# A helical minibinder against an actinomycete serine acetyltransferase

The target, serine acetyltransferase from Actinomycetes (possibly a single domain of it): MSKPYVSPQISSGRQSSGRPTVLRRHGVEGIGILRRRLRGLDDMLGAYQKRDPAARSKIEILLLYPGVHATLLHRASHSLWMHGLRFTARLLSQVGRHLTGIEIHPGARIGARLVIDHGMGIVIGETAEIGDDVLMYHGVTLGGTAKGHGKRHPTVGNNVLLGCGSTVLGPVTIGDGAQVGAGAVVLHDVPAGQTAVGVPSHLRHR

The starting design, a minibinder of 70 residues: GDDDDDDDEDKQLKRSLGIVIFLLALENAMAFVELIKKNGGKIDKDMIKASVDYFKAVADLAKEIAKRFR

The two are predicted to dock like this:
């Protein structure tokens, strides 16, 4: 019980195994980081399958769906932006816009499993925040006010539906589970679970 | 229009595969940047090897996809 005689030889043998701990750890960490990123992609592809019954496979979605391409490009542009490479980040964002019709500013923060249906004409501003499990149709604008500093674009919660051609402007919040109707113009917060509809057409007097 | 339908599908497949390969290469680059940050800003041979092995796996996946859509 008071005999730690074993420790010197055991310690020496373990340390002399010729394995740099840093090299082994970083190799394993590299694979783990990559697996995490691939799982995130797989989750997103699965979310597309759930929302589009015509989609046959995750590979089809990966190859053909512009929303997937735009989201993957945005992850890279966001990383460049956060590392201070702002011109390069914006250039990559514009490449994404050209390839997909979807413009996402590199500063935007986007959660997991964003599903973009069609996608052409989407614009997402610099300080926009989008939660998890959002469905967004084509032509949606998450725009900022012309003035102000810092947070000036919308915050979209989890499980939100943004109808096609809707426009959400300013640092308003779209609560969890809310829906924004097609063509709606949203200038104020939408409480969780509520539905905001736009300015419906009305007849002019004759 | 005046092209064979099979030729047009082959061009589209190659373009889609090119986009996907590029996007997966971006994922690898971002993972490598994260690994550099965890290694105190240093790059070593094992980190480079891991990144190269990933890119080889992406190339193998692309070849498998191309075989299935021929």
């Amino acid at each position: 019980m008071s005999k730690p005689y074993v420790s010197p030889q055991i310690s020496s043998g373990r340390q002399s195994s010729g394995r740099p701990t840093v090299l082994r750890r970083h190799g394993v960490e590299g694979i783990g980081i990559l697996r995490r990123r691939l799982r995130g992609l797989d989750d997103m592809l699965g979310a597309y399958q759930k929302r589009d019954p015509a989609a046959r496979s995750k590979i089809e979605i990966l190859l053909l769906y512009p929303g997937v391409h735009a989201t993957l490009l945005h992850r890279a542009s966001h990383s460049l932006w956060m590392h201070g490479l702002r011109f390069t980040a914006r250039l990559l964002s514009q490449v994404g816009r050209h390839l997909t019709g979807i413009e996402i500013h590199p500063g935007a923060r986007i959660g997991a499993r964003l599903v973009i249906d069609h996608g052409m004409g989407i614009v997402i501003g610099e300080t926009a925040e989008i939660g998890d499990d959002v469905l967004m149709y084509h032509g949606v604008t998450l725009g900022g006010t012309a003035k102000g500093h810092g947070k000036r674009h919308p915050t979209v919660g989890n499980n939100v539906l943004l109808g096609c051609g809707s426009t959400v402007l300013g640092p308003v919040t779209i609560g969890d589970g809310a829906q924004v109707g097609a063509g709606a113009v949203v200038l104020h917060d939408v409480p969780a679970g509520q539905t905001a509809v736009g300015v419906p057409s009305h007849l002019r007097h004759r | 229009g005046d092209d064979d339908d099979d030729d047009d599908e082959d061009k589209q497949l190659k373009r889609s595969l090119g986009i996907v390969i590029f996007l997966l290469a971006l994922e690898n680059a971002m993972a490598f940047v994260e690994l550099i940050k965890k290694n105190g800003g240093k790059i070593d041979k094992d980190m480079i090897k891991a990144s190269v092995d990933y890119f080889k796996a992406v190339a193998d996946l692309a070849k498998e996809i191309a075989k299935r859509f021929r």

The site was mostly helical. It offered nonpolar side chains, among them Leu34, Leu63 and Leu72, alongside the polar His26 and His83 and the basic Arg36, Arg37 and Arg75. The binder met it mainly through its first helix, with support from its second. Every structure and effect described here was computed by a predictive model, and none was confirmed by experiment.

Each step made one substitution in the incumbent, the best binder design up to that point, and was judged against it.

## The middle and end of the first helix

The first step, p.Ala31Gln, scored below the incumbent and was dropped. Binder Ala31 had rested its methyl group against target Leu34, whereas the glutamine variant could not be placed on the target reliably. A longer, polar side chain may have been hard to accommodate there, although no dependable structure showed it.

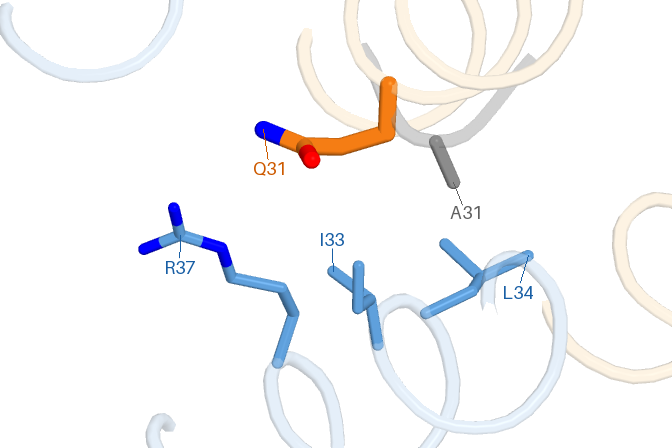
Binder p.Ala31Gln with target Ile33, Leu34 and Arg37, showing the old side chain in gray, the new one in orange and the target's residues in blue. In every panel, a dashed line is a polar contact in that particular model; the text follows the consensus of the predictions, so the two can differ.

Near the end of the same helix, p.Lys37Glu came out ahead in the prediction and entered the incumbent. Both lysine and glutamate formed a hydrogen bond with target His83, so the contacts alone did not explain the gain. Exchanging a positive charge for a negative one plausibly suited a site rich in arginine.

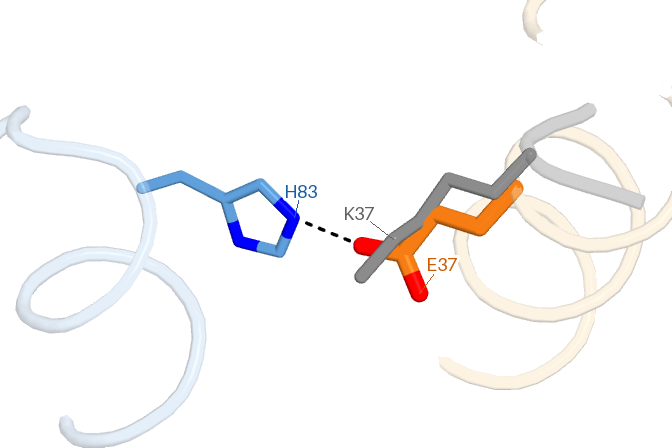
Binder p.Lys37Glu beside target His83.

## Polar contacts at opposite ends of the interface

The substitution p.Ser16Arg was predicted to be tolerated, with no real gain, and serine stayed. Early in the first helix, binder Ser16 had lain against target Leu63 and hydrogen-bonded to its backbone. Arginine gave up that bond but reached target Leu64 as well as Leu63, so the wider contact may have offset the loss.

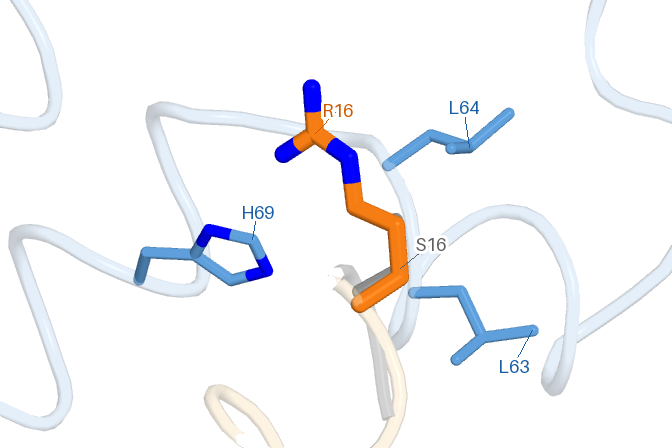
Binder p.Ser16Arg with target Leu63, Leu64 and His69.

In the loop between the binder's helices, p.Asp44Thr scored level with the incumbent and was not kept. Aspartate had formed a hydrogen bond with target His26, while threonine found no lasting partner, and binder Leu35 also lost touch with target Glu29. These contacts apparently contributed little.

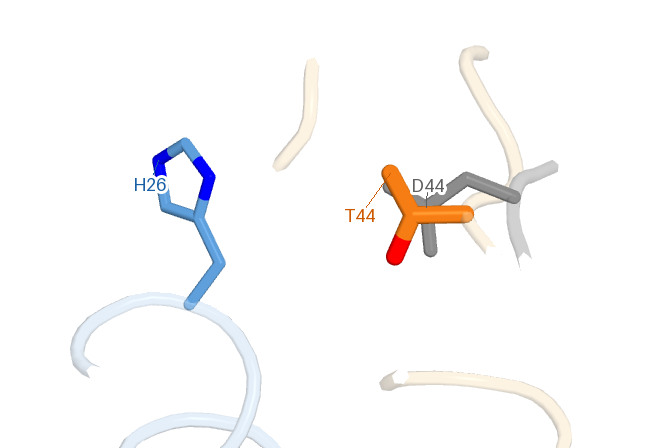
Binder p.Asp44Thr near target His26.

## The surface facing target Leu34

The step p.Ala31Lys was predicted to be severely damaging, and alanine remained. In place of the compact contact between binder Ala31 and target Leu34, there was no trustworthy arrangement of the complex. Lysine and glutamine are both long and polar, which suggested a shared problem of fit. The positive charge of lysine, close to target Arg36 and Arg37, may have accounted for its larger penalty.

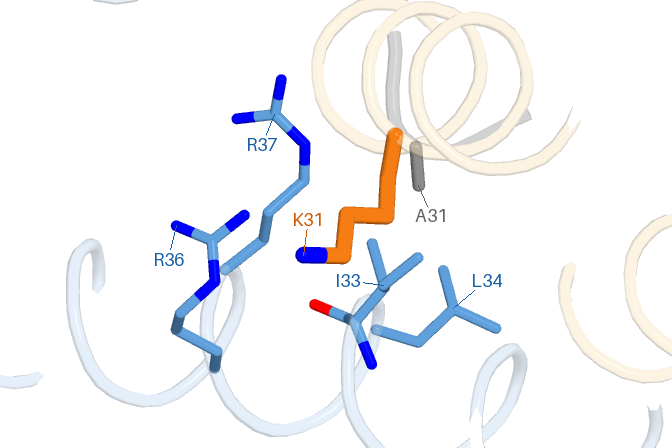
Binder p.Ala31Lys, laid onto the earlier design's pose, with target Ile33, Leu34, Arg36 and Arg37.

On the second helix, p.Tyr54Asn scored above the incumbent and was carried forward with Glu37. Tyrosine had touched target Leu34 and Leu38, and asparagine retained only Leu34. Elsewhere, binder Met30 gained contact with target Arg37 and binder Ala31 with target Ile33, while binder Ser16 lost its bond to the backbone of target Leu63. Removing the bulky ring may have let the middle of the first helix settle closer.

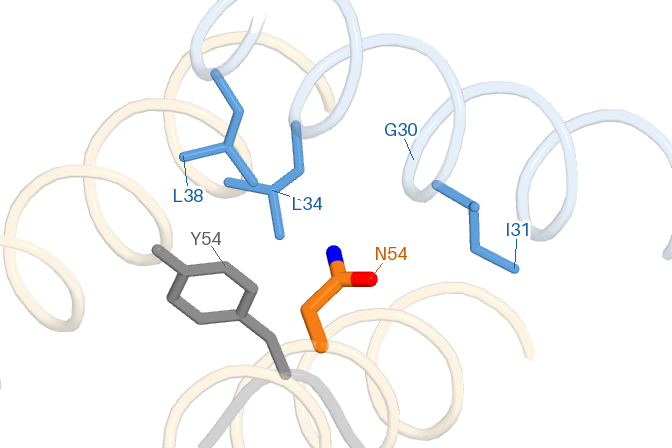
Binder p.Tyr54Asn with target Gly30, Ile31, Leu34 and Leu38.

## Nonpolar contacts around target Leu63 and Ala76

With p.Leu17Val, the design came out neither ahead nor behind, and the incumbent stood. At this stage binder Leu17, on the first helix, only grazed target Leu63, and valine did the same. So marginal a contact seemed indifferent to a modest shortening of the side chain.

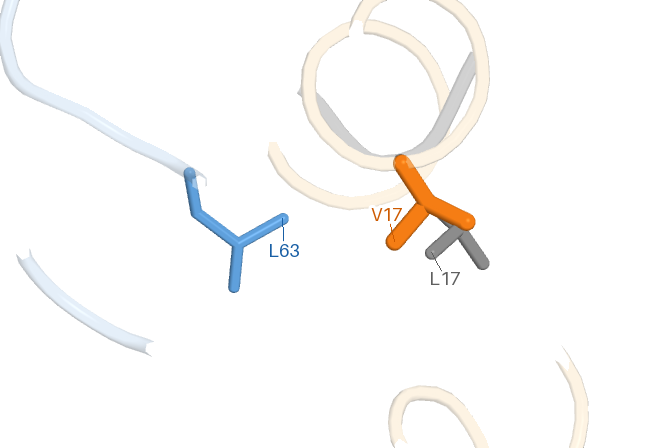
Binder p.Leu17Val beside target Leu63.

Further along that helix, p.Leu26Ile came out behind in the prediction and was discarded. Binder Leu26 had sat against target Ala76, but isoleucine made only glancing contact with target Leu73 and Ala76. The salt bridge from neighbouring binder Glu27 to target Arg75 also disappeared. Because these side chains are isomers, shape was the likely cause: isoleucine branches nearer the backbone and may have filled the space less well.

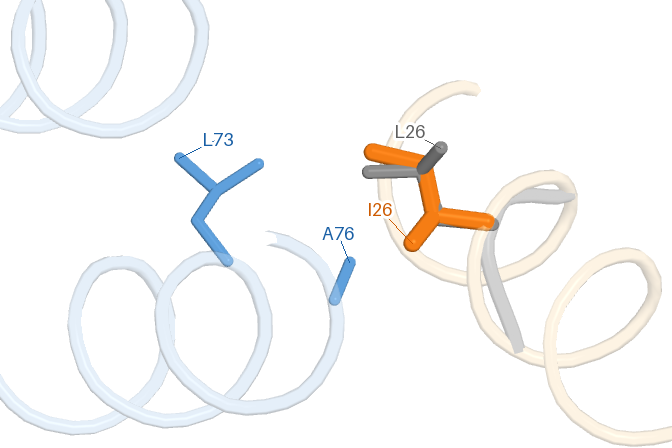
Binder p.Leu26Ile with target Leu73 and Ala76.

At the end of the second helix, p.Phe69Met scored about the same as the incumbent and was not adopted. Phenylalanine had covered target Ile59 and Leu63, whereas methionine met only Leu63. Binder Leu17 gained contact with target Leu63, while binder Asp46 and Arg68 parted from target Leu23 and Ile59, respectively. A flexible nonpolar chain appeared to be an adequate replacement for the ring.

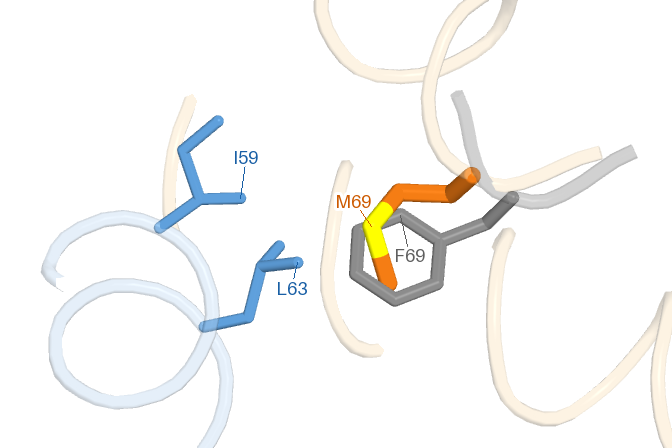
Binder p.Phe69Met with target Ile59 and Leu63.

## The centre of the first helix

The substitution p.Asn28Phe was predicted to be damaging and was left behind. Binder Asn28 had scarcely reached target Leu34, and phenylalanine made full contact with it. Binder Leu17 also gained contact with target Leu63, but binder Ala31 lost target Ile33 and binder Ile65 lost target Leu63. The ring may have won its own contact at the expense of the fit elsewhere.

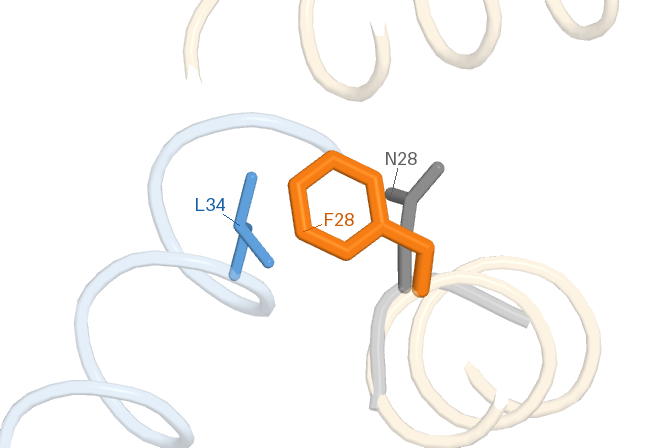
Binder p.Asn28Phe beside target Leu34.

Next, p.Glu27Trp scored far below the incumbent and was rejected. Binder Glu27 had formed salt bridges with target Arg37 and Arg75 while lying against target Leu72. The tryptophan variant yielded no reliable model of the complex. It presumably suffered both from the missing negative charge and from a large, rigid ring at the centre of the interface.

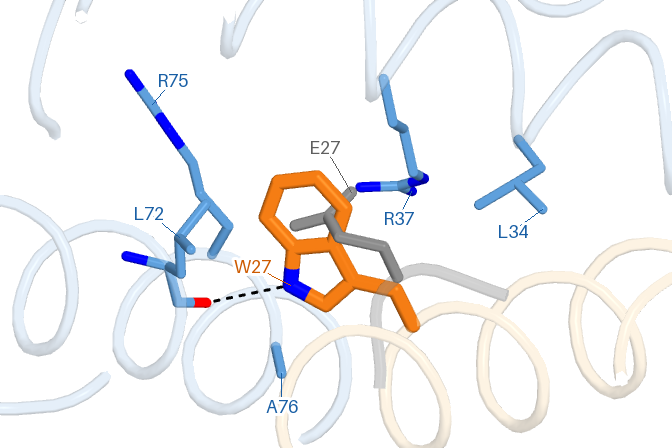
Binder p.Glu27Trp with target Leu34, Arg37, Leu72, Arg75 and Ala76.

At the same position, p.Glu27Asp came out behind in the prediction, so glutamate stayed. Aspartate preserved the salt bridges to target Arg37 and Arg75 but no longer touched Leu72. Binder Met30 lost target Arg37, and binder Ala31 lost target Ile33 and Leu34. New contacts from binder Leu26 to target Leu92 and from binder Glu37 to target His83 did not compensate. Charge alone therefore seemed insufficient, and the extra methylene of glutamate probably let it reach the arginines without disturbing nearby packing.

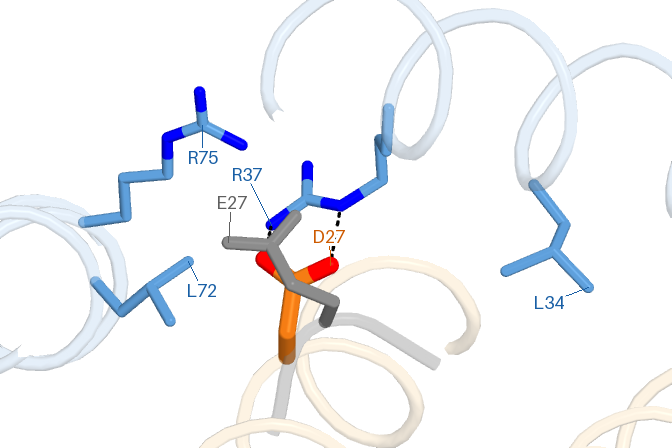
Binder p.Glu27Asp with target Leu34, Arg37, Leu72 and Arg75.

The substitution p.Asn28Ala was predicted to be strongly advantageous and joined the incumbent. Like asparagine, alanine merely brushed target Leu34, and the only contact gained was between binder Leu17 and target Leu63. That hardly explained so large an effect, since the phenylalanine variant had gained it too. Alanine favours a helix much more than asparagine does, carries no amide to be stripped of water, and lacks the bulk of phenylalanine. Together these properties could account for the order of the three residues.

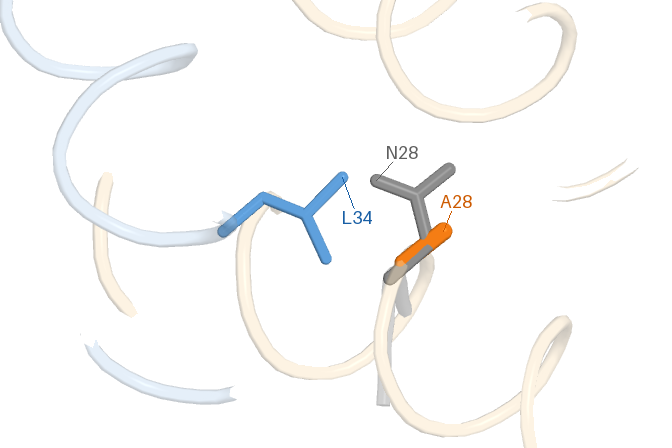
Binder p.Asn28Ala beside target Leu34.

## Around target His26 and His83

On the second helix, p.Met47Val scored below the incumbent and was set aside. Binder Met47 had leaned on target His26, whereas valine made no persistent contact. Binder Leu35, Ala50 and Ile65 also lost their respective contacts with target Glu29, Gly27 and Leu63, although binder Val58 gained one with target Leu34. The short, branched side chain probably lacked the reach to hold this edge in place.

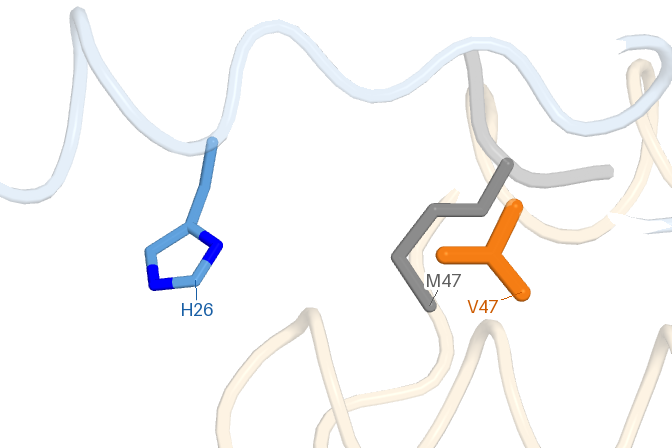
Binder p.Met47Val near target His26.

On the first helix, p.Val33His was predicted to be tolerated but no better, and valine was retained. Binder Val33 had only skimmed target Ser79 and His83, while histidine lay against His83 and hydrogen-bonded to it. The added interactions brought no net benefit, perhaps because they only repaid the cost of removing water from the polar rings.

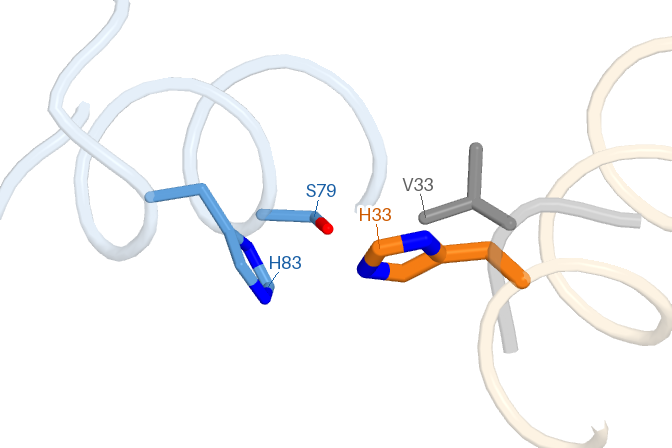
Binder p.Val33His with target Ser79 and His83.

## The interface as a whole

The best design combined p.Asn28Ala, p.Lys37Glu and p.Tyr54Asn. It scored far above the starting design, and its interface was predicted with confidence.

Its sequence: GDDDDDDDEDKQLKRSLGIVIFLLALEAAMAFVELIEKNGGKIDKDMIKASVDNFKAVADLAKEIAKRFR

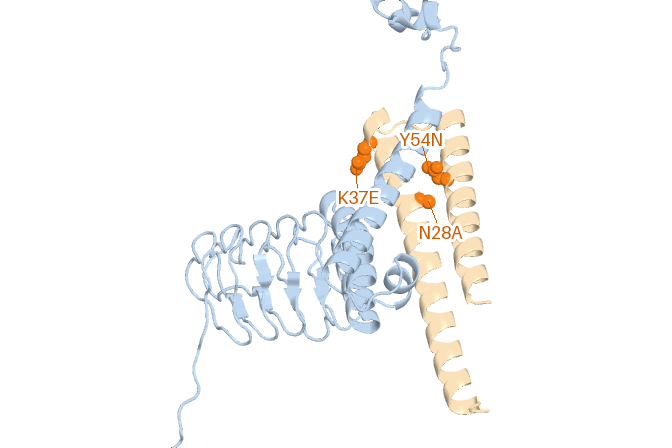
The whole final complex, with the target in pale blue, the binder in pale orange and the side chains that differ from the start as orange spheres.

The predictions favoured a first helix with a long nonpolar face. In the final model, binder Leu17 and Val20 met target Leu63, binder Leu23 met target His69, Leu72 and Leu73, and binder Leu26 and Met30 met target Ala76. Acidic side chains complemented this face: binder Glu27 paired with target Arg37, though no longer with Arg75, binder Glu34 paired with target Arg36 and Arg37, and binder Glu37 hydrogen-bonded to target His83.

Around target Leu34, the predictions preferred small binder residues: alanine at positions 28 and 31, and asparagine over tyrosine at 54, where it hydrogen-bonded to the backbone of target Gly30 in the final model. Elsewhere on the binder they favoured reach and shape, with glutamate at 27, leucine at 26 and methionine at 47, while positions 16, 17, 33, 44 and 69 each tolerated the one alternative tried. The changes to avoid were bulk at 28, long polar or positive side chains at 31, a shorter acid or a large ring at 27, and branching next to the backbone at 26 or 47.